The target is a YolD-like family protein from Thermoactinomycetaceae.

Target sequence: MLAASFHKWYETQRHNMVTNRPAATYHPPARDEDERQYMTFLLEESYELQKPVIVIYAGKYSPLQFYGRIKKIHPYEEWFIMANGEWKKKITFDQLIEVDPL

Starting minibinder sequence: SSKKEKIKKLKELAKKYGVKIDEEPPPERALMILVEAILMPFQEEADEDGKIMEKLIREAMKIMNQ

Predicted starting complex, target first:
């Protein structure tokens, strides 16, 4: 079961990479205000506790994931920065699809 | 190969590419979380022709299928 699920995931990533798909941009699903407020709370909790989370965010062609910690939240400019080891990513609130607190 | 051995090997692979696993993920999710974490640095930023990403996916697949 796990191996089959991983194989399907692998085929999806391989297809996305090798097709070089500039044709369509990804549009994330709409979120209501309660969902946005809950995700913001989870970001702030992760930041305060310095606990890793998974953030799913809108990439240009597909949803993408970042596994790491929140290092900075800028509420007025509406972005945050995640980090994991050598890797950092600035994500805007309008890119945010889901916060998985693990 | 056991689930724990797969987790250990995925952590070693993650370290090789500069991805840090500071806390253990929940056991029921650990394998897929680790696989996805290893690939995250390469999902947006192009390496040329996706060669690093392809190699990483093959290494992770080998670990998962052992």
């Amino acid at each position: 079961m796990l191996a089959a699920s991983f194989h399907k995931w692998y085929e999806t990533q391989r297809h996305n990479m090798v097709t070089n798909r500039p044709a369509a941009t990804y549009h994330p699903p709409a979120r209501d205000e309660d969902e946005r407020q809950y995700m913001t709370f989870l970001l702030e909790e992760s930041y305060e506790l310095q606990k890793p989370v998974i953030v799913i965010y809108a990439g240009k062609y597909s949803p993408l994931q970042f596994y790491g910690r929140i290092k900075k939240i800028h509420p007025y400019e509406e972005w945050f920065i995640m980090a994991n080891g050598e890797w950092k990513k600035k994500i805007t609130f309008d890119q945010l699809i889901e916060v998985d607190p693990l | 190969s056991s689930k724990k051995e797969k987790i250990k090997k995925l952590k070693e692979l993650a370290k090789k590419y500069g991805v840090k696993i500071d806390e253990e993920p929940p056991p029921e999710r650990a394998l897929m979380i680790l696989v996805e974490a290893i690939l995250m640095p390469f999902q947006e930023e192009a390496d040329e022709d996706g060669k690093i990403m392809e190699k990483l996916i093959r290494e992770a697949m080998k670990i998962m299928n052992q």

All structures and outcomes here come from computation, and none has been measured at the bench.

Problem: With the starting binder as the template, what does D22L/R29M do?

Solution: The mutant underperforms in silico. In the template, loop residues D22 and R29 form salt bridges with target R69 and D100, respectively. Hydrophobic replacements cannot keep these pairs, which may explain the setback, but the mutant cannot be placed reliably enough to read its contacts.

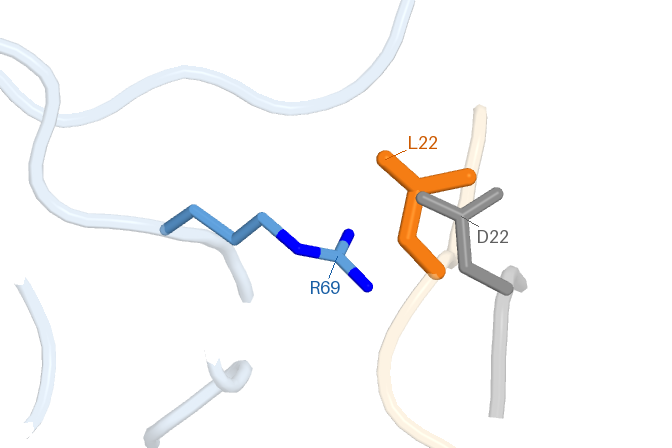
D22L is overlaid on the template's pose near target R69, with the old side chain gray, the new one orange and the target residue blue. Here and below, any dashes link polar atoms that lie close in one sampled model; the text counts only contacts that most of the models share.

Problem: How does G18L/M61L compare with the same template?

Solution: It also underperforms. The backbone of binder G18 originally hydrogen-bonds to target W87, while M61 in helix 4 rests against target F6, H7 and Y10. The mutant's binding mode is uncertain, so neither substitution can be singled out.

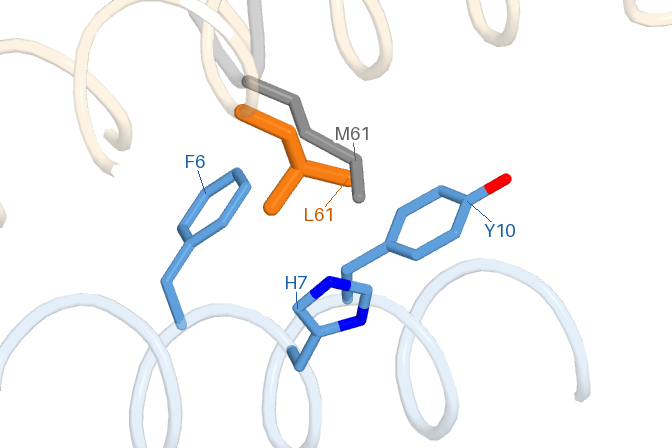
M61L is shown with target F6, H7 and Y10.

Problem: What happens with I57S alone?

Solution: The mutant performs about level with the template, which stays. Isoleucine and serine both contact target Y10 from helix 4, suggesting that the larger hydrophobic side chain adds little here.

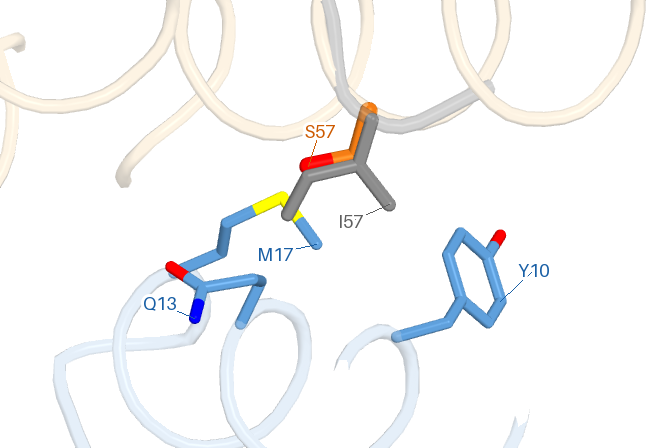
I57S is shown with target Y10, Q13 and M17.

Problem: And what of E36I/I57S?

Solution: This mutant outperforms by a wide margin in silico and becomes the template. In helix 2, E36 lies against target W9 and Q65, whereas I36 reaches target L2, F6, I54 and Q65. Binder S57 now has no persistent partner. Since I57S alone is neutral, E36I probably supplies the gain, by replacing a charge that is costly to bury with a side chain suited to nonpolar neighbors.

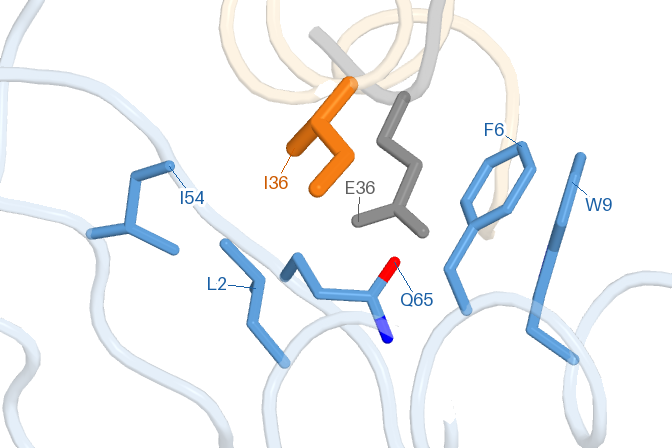
E36I appears among target L2, F6, W9, I54 and Q65.

Problem: Where does G50P leave the design?

Solution: It outperforms the template and is carried forward. Glycine in helix 4 only grazes target M17, while proline sits against it. Binder D47 also gains hydrogen bonds to the backbone of target K60 and Y61. Proline adds nonpolar surface and restricts the backbone, and either could help.

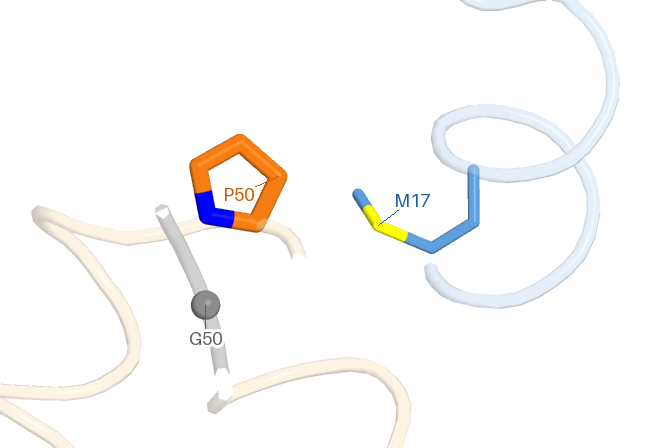
G50P is shown beside target M17, with the earlier binder overlaid on the new pose.

Problem: What is the effect of V19A/M64Y?

Solution: The mutant underperforms. Loop residue V19 has only marginal contact with target N84 and W87, and alanine keeps none consistently. In helix 4, M64 leans on target F6, but tyrosine merely brushes target H7. Lost packing on that phenylalanine is a plausible cost, although the two substitutions are not separated.

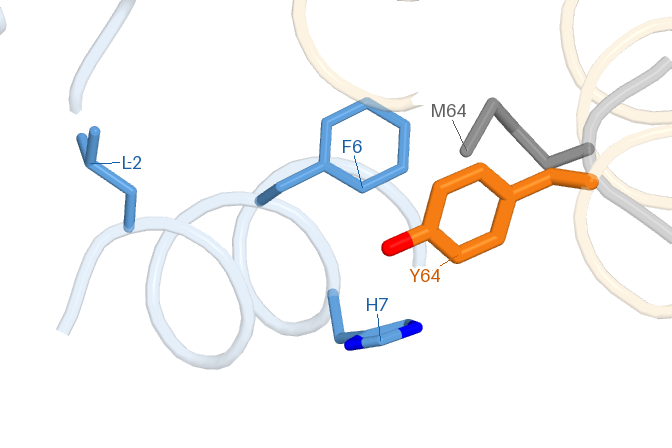
M64Y is shown with target L2, F6 and H7.

Problem: How does the charge reversal R29E fare?

Solution: It underperforms severely in silico. The arginine's salt bridge to target D100 disappears, and glutamate retains only a faint contact with target L102. An acid is probably repelled where a base is attracted. This fits the result for D22L/R29M, which also removes the positive charge.

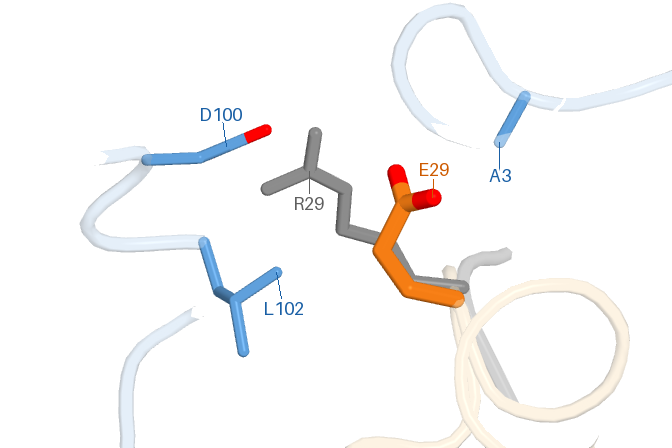
R29E is shown with target A3, D100 and L102.

Problem: What follows from Q43S/E54R?

Solution: The mutant underperforms. In helix 3, Q43 contacts target L64 and Q65 and hydrogen-bonds to the latter's backbone, while the shorter serine scarcely reaches L64. Binder E54 packs against target M17, but arginine only skims M17 and N20. The binder also shifts on the target, so the cost is hard to assign.

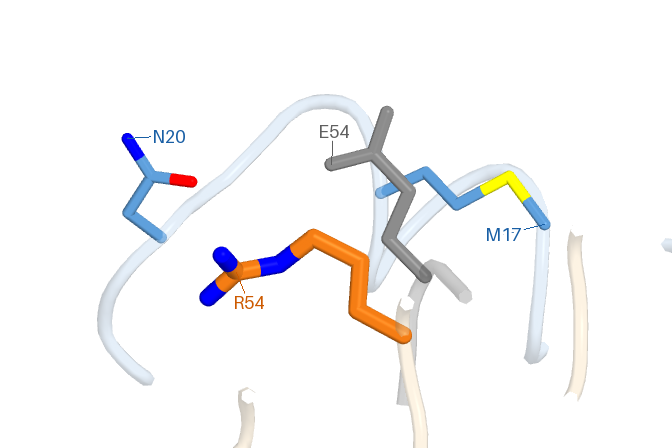
E54R is shown near target M17 and N20.

Problem: How does helix 2 respond to I36M/M40N?

Solution: This mutant underperforms by a large margin. Position 36 keeps target I54 and Q65 but trades F6 for F66. Binder M40 spans target F66, Y67, N84 and W87, whereas asparagine keeps only F66 and adds a hydrogen bond to the target's Q65 backbone. That bond may be poor compensation for the lost aromatic packing, though either substitution could contribute.

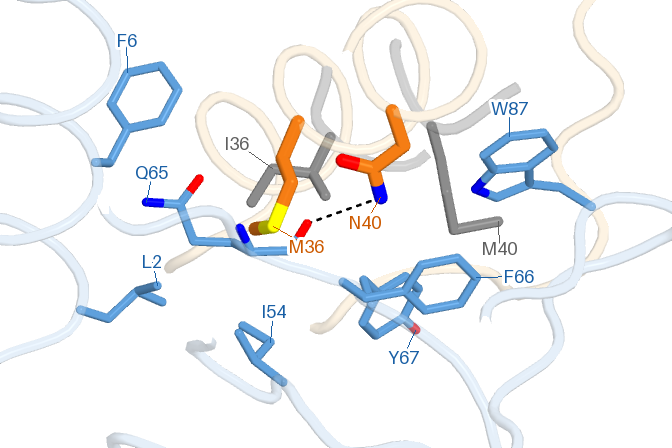
M40N and I36M appear with target L2, F6, I54, Q65, F66, Y67 and W87.

Problem: What does I21M/E48I do?

Solution: It roughly matches the template and is not carried forward. Binder loop position 21 contacts target Y67 with either side chain. In helix 3, I48 settles against target Y61, where E48 only brushes K60 and Y61, but the closer contact brings no evident net benefit.

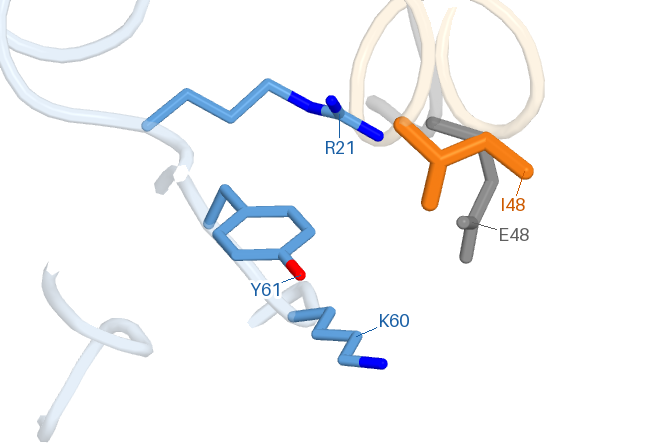
E48I is shown with target R21, K60 and Y61.

Problem: How does A37M/D47E compare?

Solution: It outperforms in silico and becomes the template. In helix 2, methionine lies against target Y67, which alanine hardly reaches. In helix 3, E47 keeps the aspartate's hydrogen bonds to the backbone of target K60 and Y61, gives up those to S62, and adds packing against G59 and K60. Longer side chains may fill both sites better, but their shares are unknown.

Backbone hydrogen bonds from binder Y17, G18 and K20 disappear here, as they do in several underperforming mutants, so their loss does not by itself decide an outcome.

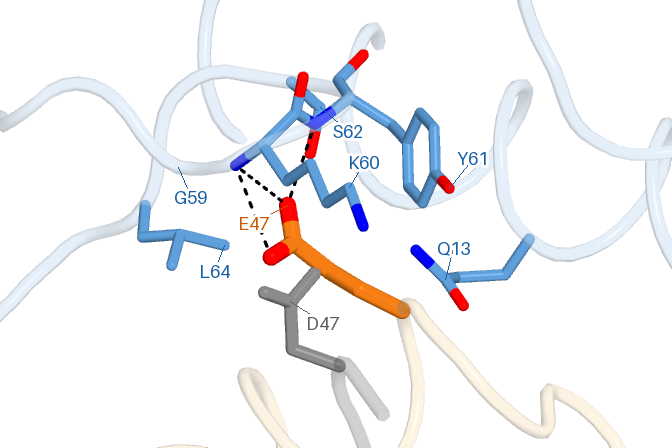
D47E is shown with target Q13, G59, K60, Y61, S62 and L64.

Problem: What happens when M32F/E47F introduces two aromatic rings?

Solution: The mutant underperforms. Position 32 in helix 2 leaves target L2, A3 and F6 for M1 and I54. Binder F47 keeps only target Y61, and its ring cannot replace the glutamate's hydrogen bonds to that loop. Both changes plausibly worsen the fit.

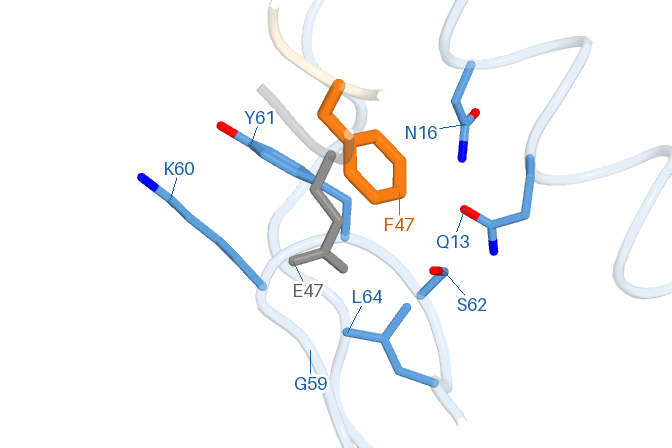
E47F is shown with target residues including G59, K60, Y61 and L64.

Problem: What comes of I36H/M53D?

Solution: It underperforms heavily in silico. In the current template, I36 nestles among target L2, I54, Q65, F66 and Y67. Histidine instead contacts target F6, W9 and Q65, hydrogen-bonding to the glutamine. In helix 4, M53D exchanges packing on target W9 for a salt bridge with target R14. The new polar interactions apparently do not repay the lost hydrophobic contact.

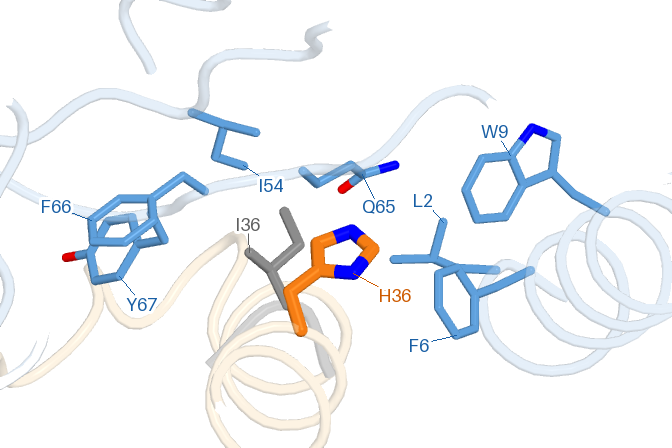
I36H appears among target L2, F6, W9, I54, Q65, F66 and Y67.

Problem: Where does I36Y/E44L rank?

Solution: It too underperforms the template by far. Y36 hydrogen-bonds to the backbone of target L2 and A3 but loses I54, F66 and Y67, and the binder moves, perhaps because the ring is too bulky. In helix 3, L44 contacts target F66, W87 and K89, but lacks the glutamate's hydrogen bond to target Y57 and salt bridge to K89. Either site could account for the drop.

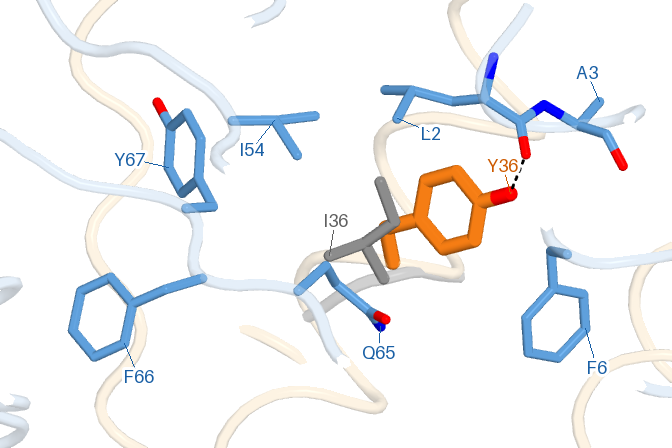
I36Y appears among target L2, A3, F6, I54, Q65, F66 and Y67.

Problem: What if two acids become leucines, in E44L/E54L?

Solution: The mutant underperforms. Binder L44 again lacks the polar bonds to target Y57 and K89, and now only grazes the lysine. Binder L54 touches target Y10, Q13, R14 and M17 but forfeits the salt bridge that E54 makes with R14 in this template. The wider packing seems insufficient to offset the combined losses.

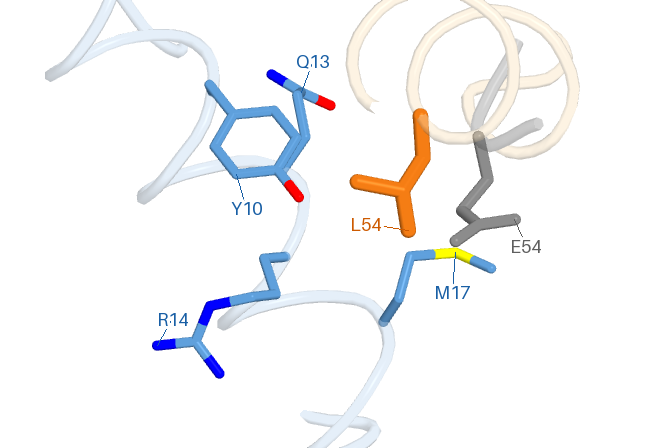
E54L is shown with target Y10, Q13, R14 and M17.

Problem: How does P41Y fare?

Solution: It underperforms in silico. Both side chains contact target W87 from the loop between helices 2 and 3, so that contact does not explain the result. Nearby, binder E44 loses its hydrogen bond to target Y57 and its packing on K89, hinting that proline helps position helix 3.

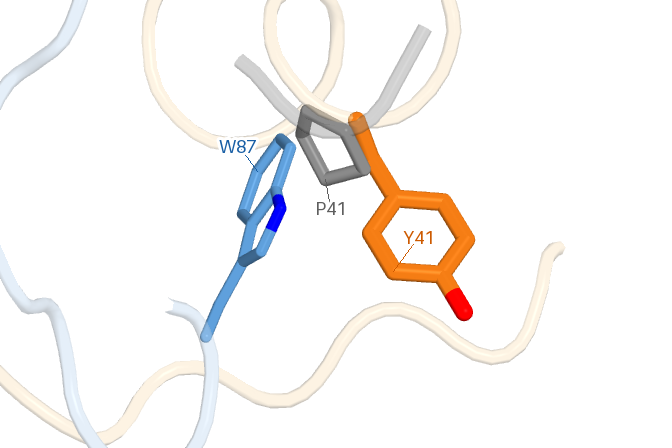
P41Y is shown beside target W87.

Problem: What is the effect of D22T/E54Q?

Solution: The mutant is on a par with the template, which is retained. Binder D22 only skims target G85 at this stage, and threonine finds no lasting contact. Binder Q54 keeps target M17 while losing the salt bridge to R14, suggesting that this charge pair is dispensable.

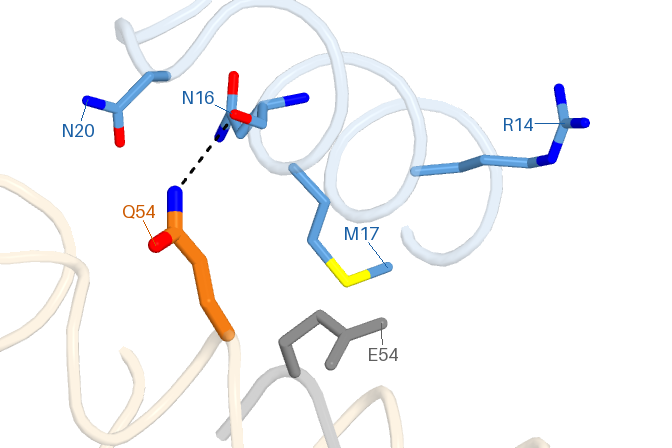
E54Q is shown with target R14, N16, M17 and N20.

Problem: How does E47L/S57Y compare?

Solution: It underperforms. Like phenylalanine before it, L47 retains only target Y61 and loses the hydrogen bonds to the target loop. Binder S57 contacts target W9 and Y10 in this template, while tyrosine contacts only Y10. The parallel suggests that position 47 needs a hydrogen-bond acceptor, although both hydrophobic replacements come with a second substitution.

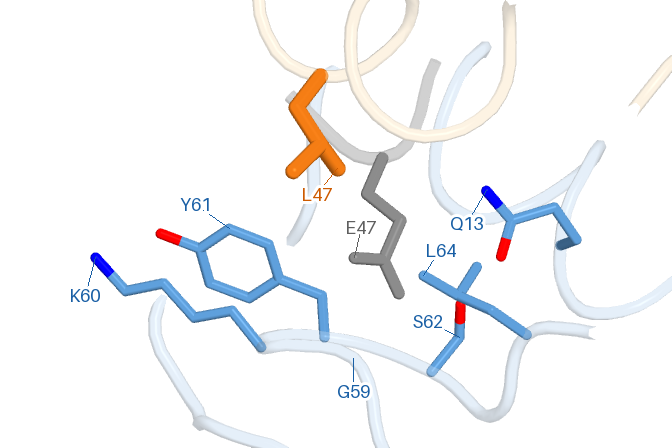
E47L is shown with target Q13, G59, K60, Y61, S62 and L64.

The best design overall carries E36I/A37M/D47E/G50P/I57S. It far outperforms the starting binder in silico, and its interface is predicted with confidence.

Final sequence: SSKKEKIKKLKELAKKYGVKIDEEPPPERALMILVIMILMPFQEEAEEDPKIMEKLSREAMKIMNQ

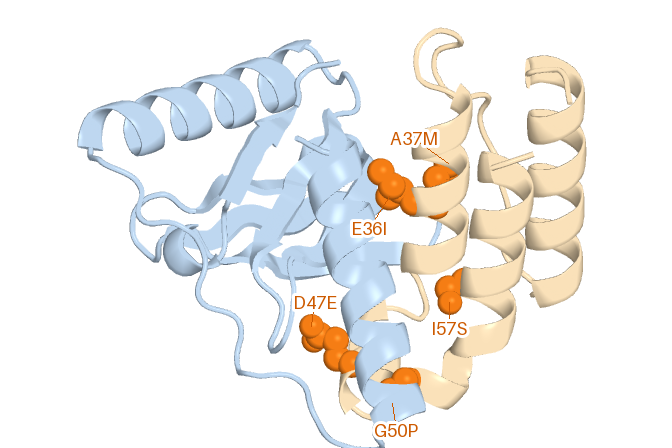
The whole final complex shows the target in pale blue and the binder in pale orange, with side chains that differ from the start as orange spheres.

What, then, does this target want from a binder? The predictions favor a hydrophobic face on helix 2, centered on an isoleucine at position 36 that fits among target L2, I54, F66 and Y67. Around it, binder M32 covers target L2, A3 and F6, M37 meets target Y67, and M40 meets target F66. Prolines are favored at binder position 41, against target W87, and at position 50, against target M17.

Beyond this core, the predictions favor specific polar partners. The clearest is binder R29 opposite target D100. Paired substitutions also support binder Q43 at the target's Q65 backbone, binder E44 at target Y57 and K89, and an acid at position 47 for the backbone of target K60 and Y61. Serine suffices at binder position 57, and position 54 tolerates glutamine.

The changes to avoid, for the sake of predicted binding, are an acid at position 29 and probably charged, polar or aromatic residues at 36, shorter polar residues at 40 and 43, and hydrophobic replacements at 44 and 47.